Nanobody mutations against an Alishewanella PAS fold-3 domain-containing protein

Target, the PAS fold-3 domain-containing protein from Alishewanella (possibly a single domain of it): MLEKYSQLTPGAFFILERDKVGDYRLPSASESIYRITGYSAKTLKRKPHLFFVNVHPDDILQLQQQIQLSGRELQQLYVKCRFLHAAGHWVWLSIKAAPQYLNSGVRWCGFTYVVNPQA

Starting nanobody (VHH): EVQLLESGGGLVQPGGSLRLSCAASGRTGNLLIMAWFRQAPGKERELVSEIFLNGFTRYADSVKGRFTISRDNSKNTLYLQMNSLKPEDTAVYYCNAFSVEGIDGYDYWGQGTLVTVSS

Co-folded model of the target and the binder:
């Protein structure tokens, strides 16, 4: 019997926005973001930079570069990064999002979920 | 419950310096973000600077290069070194702390300390 079903984790939809001066907002996220990150959608909406601060130091530059490239070129965002869960352990996140220009900046509509990186 | 007490405000001439302190007491073990806000007469309260538990800092554009935020976690104390003060820095300065307990986030505020920069 295959016992791989327990490796699937719930994902979270999100809307991320960046204005023309580079400030982020998180106008929407699924409630399941709480299980994934340990921070509720309400908390992340109030303190959006809390997400980026908890990205692993070795991963944050690549994440920022991929977001910048995605927004500049309107390319889909595909990135994996380590995130420090509020409970104090690292999780691997897969982040997939589609960018869209707005008059006020760039919007990403996306989905994030916990992954097991393949060896 | 967290209590915040600011000190170090006062009257200073343009070009001068002040150092603000904020002592935190009570249940201080989960203060993820500490910050300074200010409110000038007739204006809305604005973020001056914030510091995250892991040491990352952010500054309002108007104070970059002149103000330095720091925290001493052993003393539960937040600092703001303000150099090259200008009349437009005149305001009541408020200490803020943000904590997360489960799904809830809490902001705590001090009562403020007045900084006056006279021309």
């Amino acid at each position: 019997m295959l016992e791989k079903y327990s490796q699937l984790t719930p994902g979270a939809f999100f809307i991320l926005e960046r204005d023309k001066v580079g400030d982020y907002r998180l106008p929407s996220a699924s409630e399941s973001i709480y299980r994934i990150t340990g921070y509720s959608a309400k908390t992340l909406k109030r303190k959006p930079h809390l997400f980026f601060v908890n990205v692993h130091p070795d991963d944050i530059l690549q994440l920022q570069q991929q977001i910048q490239l995605s927004g500049r070129e309107l390319q889909q965002l595909y990135v994996k990064c380590r995130f420090l869960h509020a409970a104090g352990h690292w999780v691997w996140l897969s982040i997939k999002a589609a960018p869209q220009y707005l008059n006020s900046g760039v919007r990403w509509c996306g989905f994030t979920y916990v992954v097991n990186p393949q060896a | 419950e967290v209590q915040l007490l600011e000190s170090g405000g006062g009257l200073v001439q343009p070009g001068g310096s002040l150092r603000l302190s904020c002592a935190a007491s009570g249940r201080t073990g989960n203060l993820l973000i500490m910050a300074w806000f200010r409110q000038a007469p007739g204006k809305e309260r604005e973020l001056v600077s914030e510091i995250f538990l892991n040491g990352f800092t952010r500054y309002a554009d108007s104070v970059k290069g002149r103000f330095t935020i720091s925290r001493d976690n052993s003393k539960n104390t937040l600092y703001l070194q303000m150099n090259s003060l200008k009349p437009e820095d005149t305001a009541v300065y408020y200490c803020n702390a943000f904590s997360v307990e489960g799904i809830d986030g809490y902001d705590y505020w001090g009562q403020g300390t007045l900084v006056t920069v006279s021309s």

The site was a largely helical patch running from target Tyr34 to Val53. The binder's CDR2 covered target His49, Leu50 and Val53, CDR1 touched target Lys47, and CDR3 spanned target Tyr34, Tyr39, Ser40, Thr43, Arg46 and Lys47. All structures and binding outcomes here were computed, not measured. Numbering is sequential along each chain and follows no antibody scheme. Each trial mutated the running best, initially the starting nanobody.

Trial 1 was Ile33→Leu, at a CDR1 residue that rested against target Lys47. The variant was expected to be a much weaker binder. It could not be placed reliably on the target. The two side chains are equal in size, so the position of the branch probably mattered.

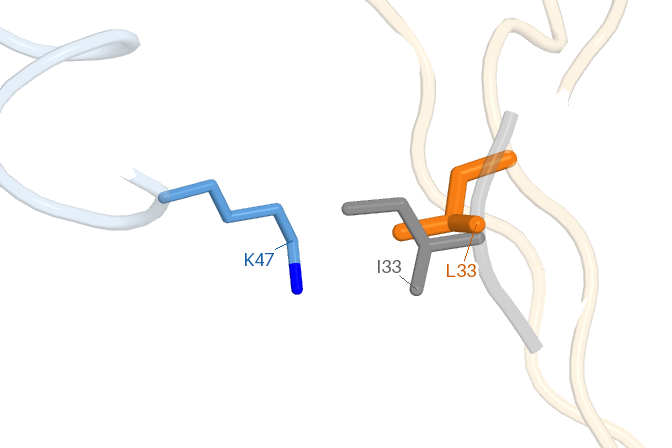
Ile33→Leu beside target Lys47, with the old side chain gray, the new one orange and the target blue. Dashes in these pictures mark polar contacts in a single prediction; the discussion ignores those that don't recur across predictions.

Trial 2, Ile33→Val, changed the same neighbor of target Lys47. This design was expected to be a weaker binder. Val33 only grazed the lysine, whose salt bridge passed from binder Asp107 to Glu50, and binder Gly105 lost its backbone hydrogen bond to target Arg46. Valine branches like isoleucine but apparently lacked the reach.

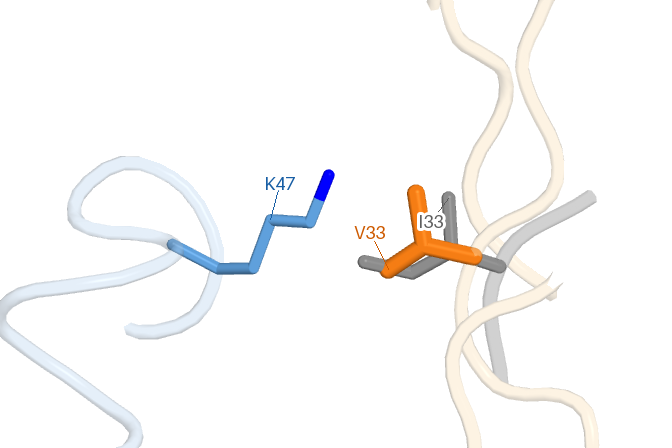
Ile33→Val beside target Lys47.

Trial 3 made Gly102→Leu in CDR3, where the glycine lightly touched target Tyr34. A much weaker binder was expected, and no dependable binding arrangement emerged. The loop may have needed glycine's small size or backbone freedom.

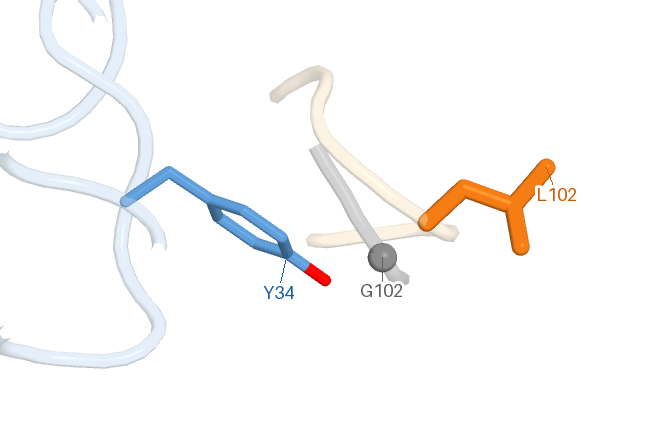
Gly102→Leu near target Tyr34.

Trial 4 combined Leu32→Gln + Phe56→Gln + Asp107→Ile. Leu32 had brushed target Tyr39, Phe56 had lain against target Val53, and Asp107 had formed salt bridges with target Arg46 and Lys47. The combination was expected to be a far weaker binder, and its position on the target was uncertain. Removing an acid from beside two basic residues was a plausible cause, though no mutation was tested alone.

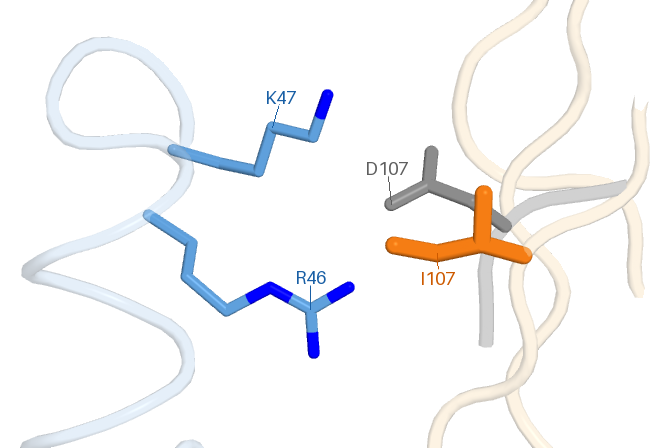
Asp107→Ile with target Arg46 and Lys47, the variant overlaid on the earlier design's pose.

Trial 5, Gly102→Asp, returned to the glycine next to target Tyr34. The result was expected to be a much weaker binder, with no reliable fit. An acid had fared as badly as a hydrophobic residue, suggesting that the trouble lay in adding a side chain.

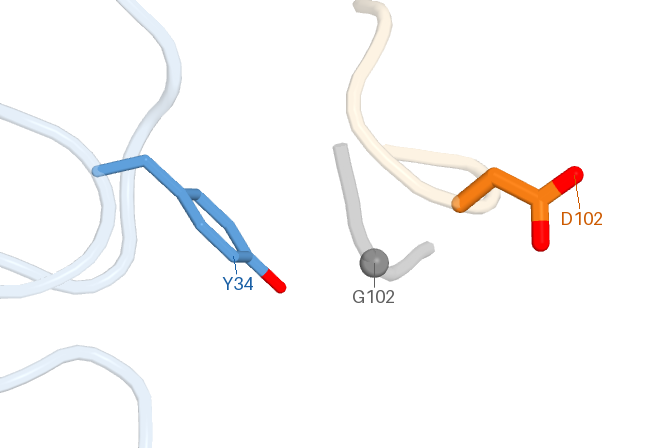
Gly102→Asp near target Tyr34.

Trial 6 was Phe52→Tyr, at the CDR2 ring that lay across target His49, Leu50 and Val53. It was expected to be a stronger binder and became the running best. Tyr52 touched the same residues, so the contacts did not explain the gain. Its hydroxyl may have suited a partly exposed position.

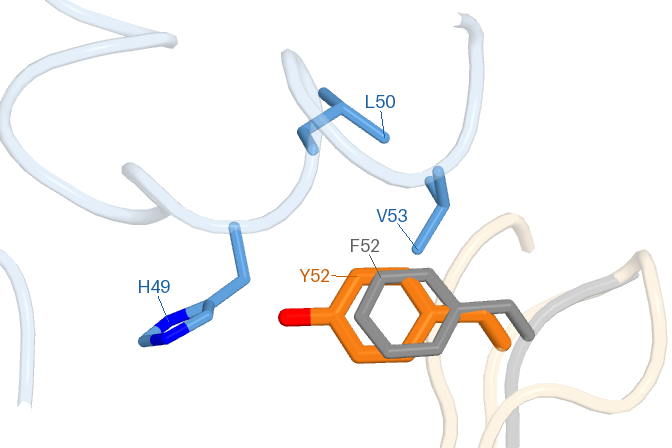
Phe52→Tyr with target His49, Leu50 and Val53.

Trial 7 made Phe98→Met + Val100→Gly + Gly102→Leu in CDR3. Phe98 had pressed against target Thr43 and Lys47, while Val100 and Gly102 had grazed target Thr43 and Tyr34, respectively. The expectation was a much weaker binder. Met98 retained only target Lys47, and the other two new residues made no lasting contact. Binder Ile103 left target Tyr34, binder Asp104 met target Lys42, and binder Glu50 replaced Asp107 as the partner of target Lys47. Gly102→Leu had been damaging alone and could have accounted for the loss.

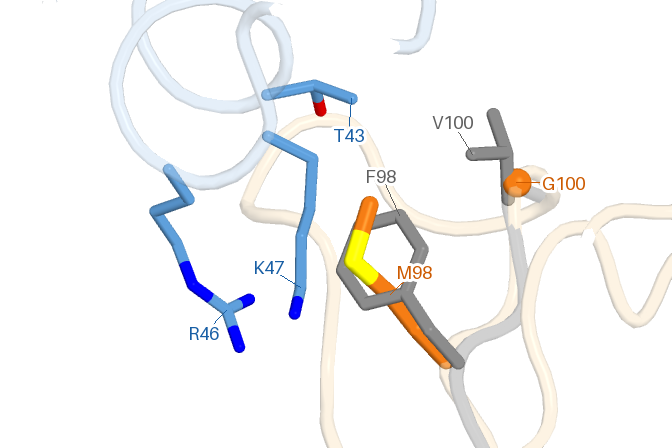
Phe98→Met and Val100→Gly with target Thr43, Arg46 and Lys47.

Trial 8, Tyr52→Asp, replaced the ring covering target His49, Leu50 and Val53. This variant was expected to be a far weaker binder and yielded no trustworthy complex. A short, charged side chain was probably a poor cover for this largely nonpolar patch.

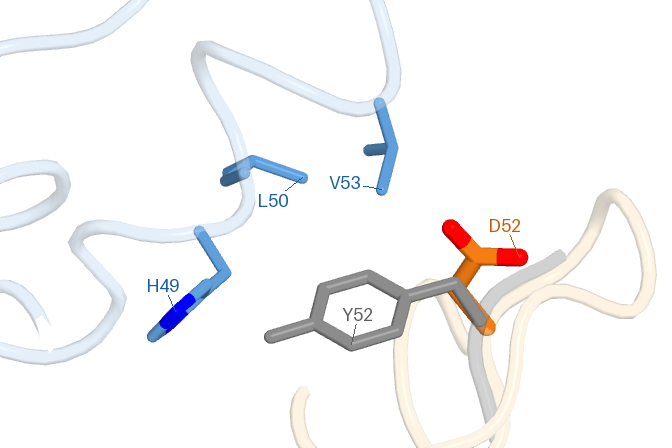
Tyr52→Asp with target His49, Leu50 and Val53, overlaid on the earlier design's pose.

Trial 9 tested Tyr52→Pro against the same three target residues. A much weaker binder was expected here too, with no clear placement. Proline removed the aromatic surface and may also have distorted the CDR2 backbone.

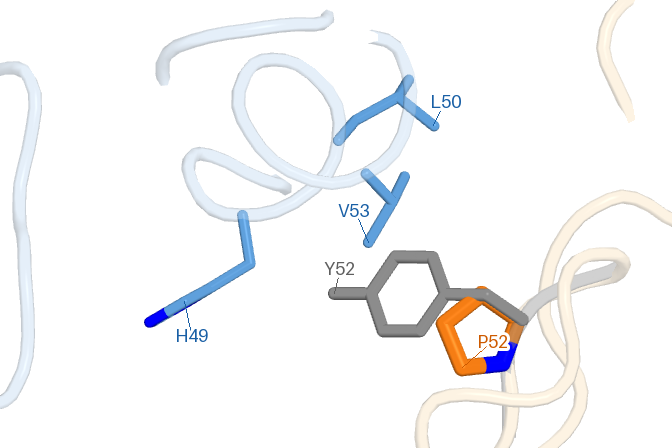
Tyr52→Pro with target His49, Leu50 and Val53, overlaid on the earlier design's pose.

Trial 10 was Gly105→Ser, at a CDR3 residue whose backbone hydrogen-bonded to target Arg46. Expected to be a stronger binder, it became the running best. Ser105 kept that bond, added a side-chain hydrogen bond to the same arginine and settled against target Thr43. The salt bridge to target Lys47 passed from binder Asp107 to Glu50, but that swap had also appeared in poorer designs, so serine's own contacts were the likelier benefit.

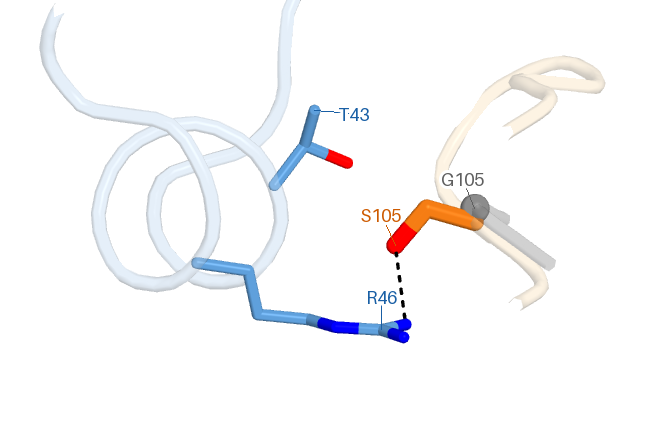
Gly105→Ser with target Thr43 and Arg46.

Trial 11, Arg58→Ser, changed a CDR2 residue that by then formed a salt bridge with target Asp23 and leaned on target His49. The design was expected to be a weaker binder. Ser58 held neither contact, presumably being too short, and binder Glu50 lost its bridge to target Lys47.

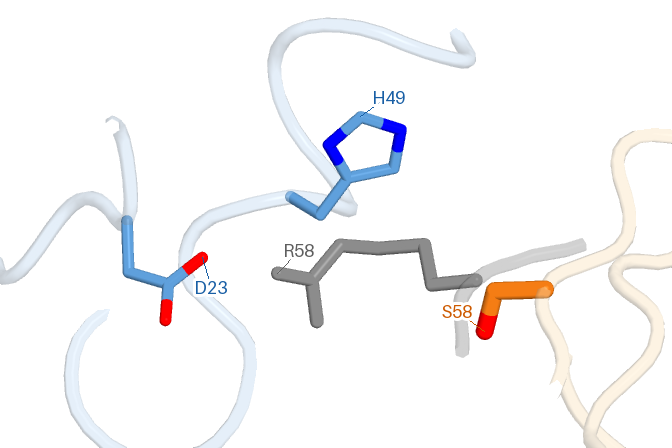
Arg58→Ser with target Asp23 and His49.

Trial 12 joined Phe56→Tyr + Arg58→His + Ser105→Leu. Phe56 had touched target Val53, Arg58 target Asp23 and His49, and Ser105 target Thr43 and Arg46. Together they gave what was expected to be a much weaker binder, with no settled position. Losing the arginine's charge and the serine's hydroxyl could both have hurt, but the effects were not separable.

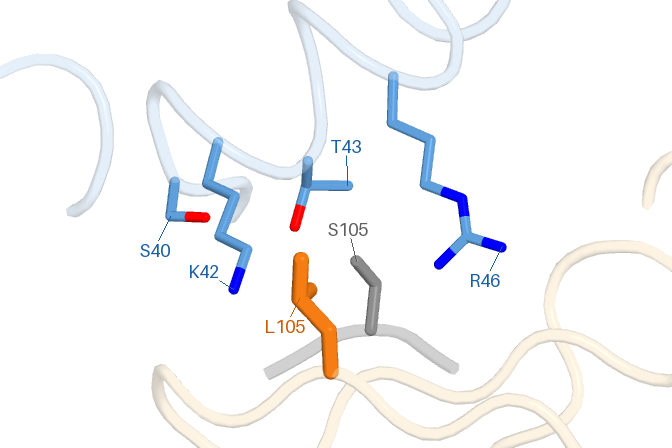
Ser105→Leu with target Ser40, Lys42, Thr43 and Arg46.

Trial 13 made Ile103→Arg in CDR3, where isoleucine lay against target Tyr34 and its backbone hydrogen-bonded to target Ser40. A stronger binder was expected, and the mutation was carried forward. Arg103 preserved both contacts and added a salt bridge to target Glu31. A long side chain with a polar tip may have suited this spot by covering the ring while reaching toward water or a charged partner.

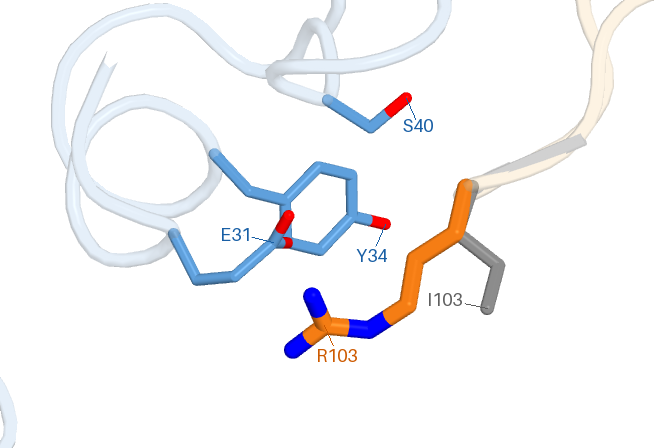
Ile103→Arg with target Glu31, Tyr34 and Ser40.

Trial 14 was Phe56→Thr, at the CDR2 ring resting on target Val53. It was expected to be a comparable binder, and the running best kept Phe56. Thr56 still touched the valine, although binder Tyr52 lost contact with target His49 and binder Glu50 lost its bridge to target Lys47. An aromatic ring seemed unnecessary here.

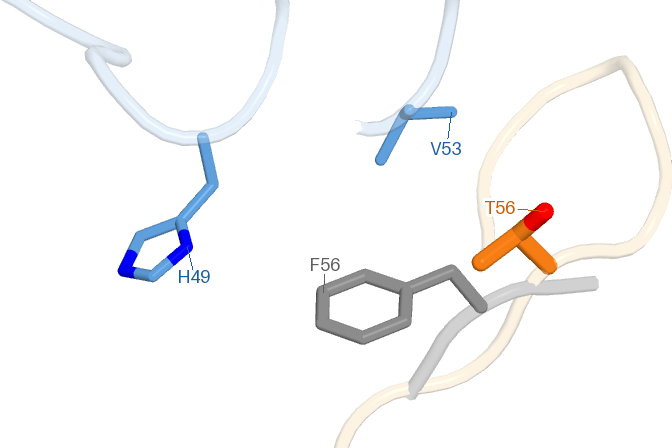
Phe56→Thr with target His49 and Val53.

Trial 15 combined Asn54→Val + Phe98→His + Ser105→Gly. Asn54 had hydrogen-bonded to the backbone of target Val53, Phe98 had covered target Thr43 and Lys47, and Ser105 had engaged target Thr43 and Arg46. The variant was expected to be a far weaker binder and could not be positioned reliably. It undid an earlier gain, removed a hydrogen-bonding amide and made position 98 more polar, any of which may have contributed.

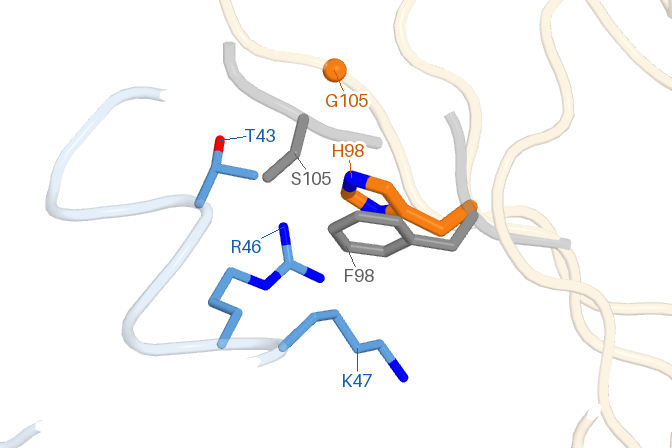
Phe98→His and Ser105→Gly with target Thr43, Arg46 and Lys47, overlaid on the earlier design's pose.

Trial 16 made Asn30→Ser + Leu31→Ile + Leu32→Glu in CDR1. The first two residues had no lasting target contact, and Leu32 only brushed target Tyr39 and Leu50. This design was expected to be a stronger binder and became the running best. Glu32 lay against target Tyr39 and hydrogen-bonded to it, while Ser30 and Ile31 stayed off the interface. Binder Val100 also came against target Tyr39, and binder Ser105 gained a hydrogen bond to target Thr43. These added contacts may have explained the gain, but no single mutation could be credited.

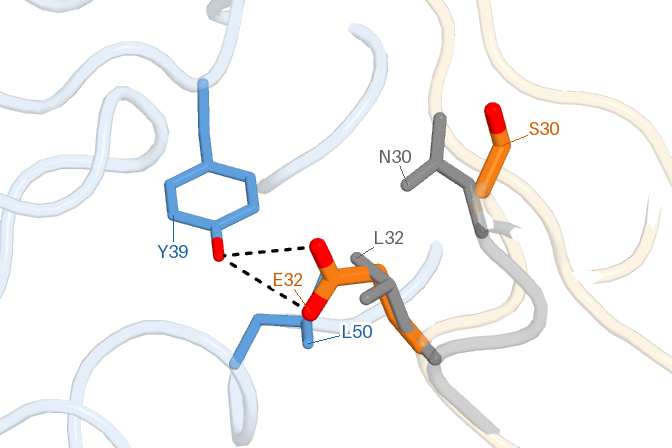
Leu32→Glu and Asn30→Ser with target Tyr39 and Leu50.

Trial 17, Phe98→Gln, replaced a ring that now spanned target Thr43, Arg46 and Lys47. The expectation was a much weaker binder, and no reliable complex emerged. Arginine and lysine have nonpolar stems, which a broad ring probably covered better than a flexible amide could.

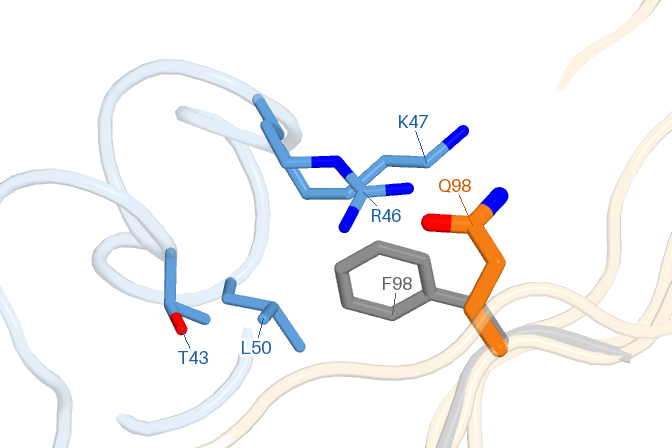
Phe98→Gln with target Thr43, Arg46, Lys47 and Leu50, overlaid on the earlier design's pose.

Trial 18 was Ile33→Leu + Phe98→Val + Asp104→Tyr. Ile33 had rested on target Lys47 and Leu50, Phe98 on target Thr43, Arg46 and Lys47, and Asp104 had grazed target Lys42 and Thr43. It was expected to be a far weaker binder, with an uncertain placement. Ile33→Leu had been costly by itself, and shrinking Phe98 probably disturbed the same patch further. The effect of Tyr104 remained unknown.

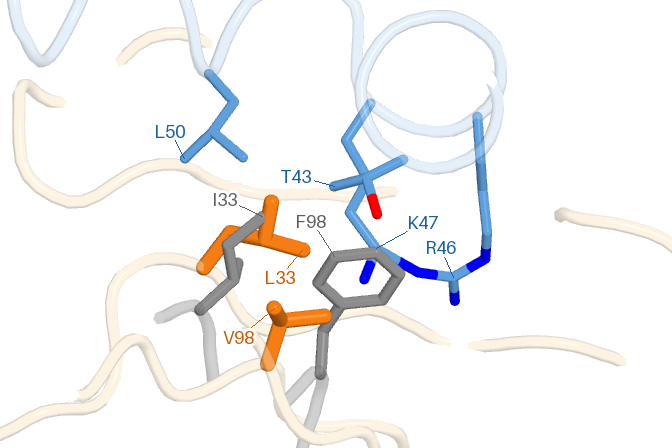
Phe98→Val and Ile33→Leu with target Thr43, Arg46, Lys47 and Leu50.

Trial 19, Arg103→Glu, reversed the charge of the residue that bridged to target Glu31, lay on target Tyr34 and bonded through its backbone to target Ser40. An about equally strong binder was expected, and Arg103 stayed. Glu103 lost the salt bridge but kept the other contacts. Arginine's earlier advantage over isoleucine therefore probably owed more to a flexible, polar-tipped side chain than to positive charge.

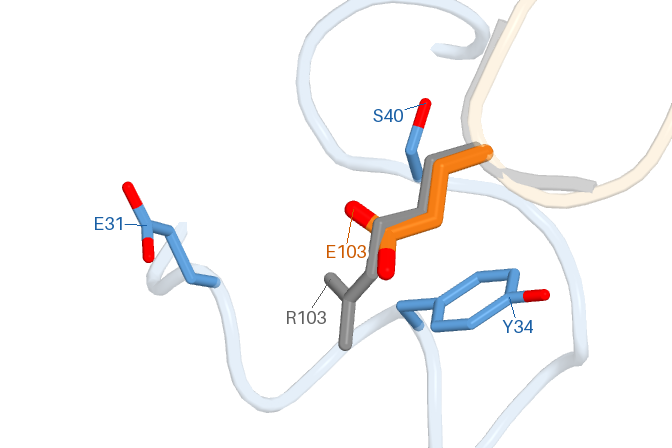
Arg103→Glu with target Glu31, Tyr34 and Ser40.

The overall best came from trial 16 and carried Asn30→Ser + Leu31→Ile + Leu32→Glu + Phe52→Tyr + Ile103→Arg + Gly105→Ser. It was expected to be a much stronger binder than the starting nanobody, and its interface was predicted with confidence.

Final nanobody: EVQLLESGGGLVQPGGSLRLSCAASGRTGSIEIMAWFRQAPGKERELVSEIYLNGFTRYADSVKGRFTISRDNSKNTLYLQMNSLKPEDTAVYYCNAFSVEGRDSYDYWGQGTLVTVSS

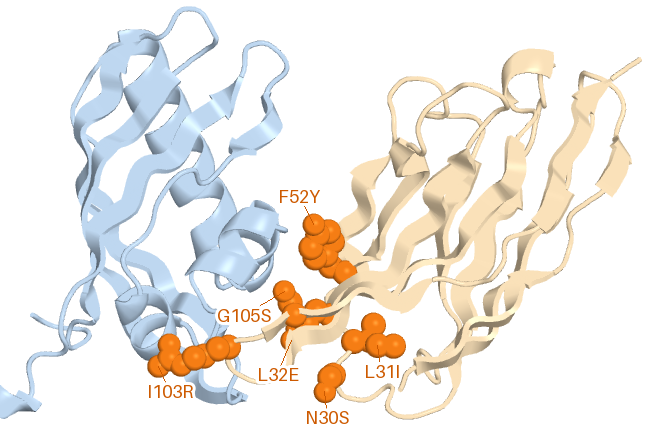
The whole final complex, with the target pale blue, the binder pale orange and side chains that differ from the start as orange spheres.

The predictions favored a closely fitted nonpolar center: binder Ile33 and Phe98 around target Lys47, and an aromatic residue at binder position 52, preferably tyrosine, over target His49, Leu50 and Val53. Around that center they favored polar side chains, with a small hydroxyl at binder 105 for target Thr43 and Arg46, and arginine at binder 58 for target Asp23 and His49. At binder 103, arginine and glutamate served about equally against target Tyr34, and binder 56 accepted threonine as well as phenylalanine. The best design also paired binder Glu50 and Asp107 with target Lys47 and Arg46, binder Glu32 with target Tyr39, and binder Asn54 with the backbone of target Val53, though none of these was tested alone.

The predictions argued against reshaping or shortening binder Ile33, replacing the rings at 52 and 98 with nonaromatic residues, trimming Arg58 to serine, and putting either leucine or aspartate in place of Gly102, which mattered despite hardly touching the target.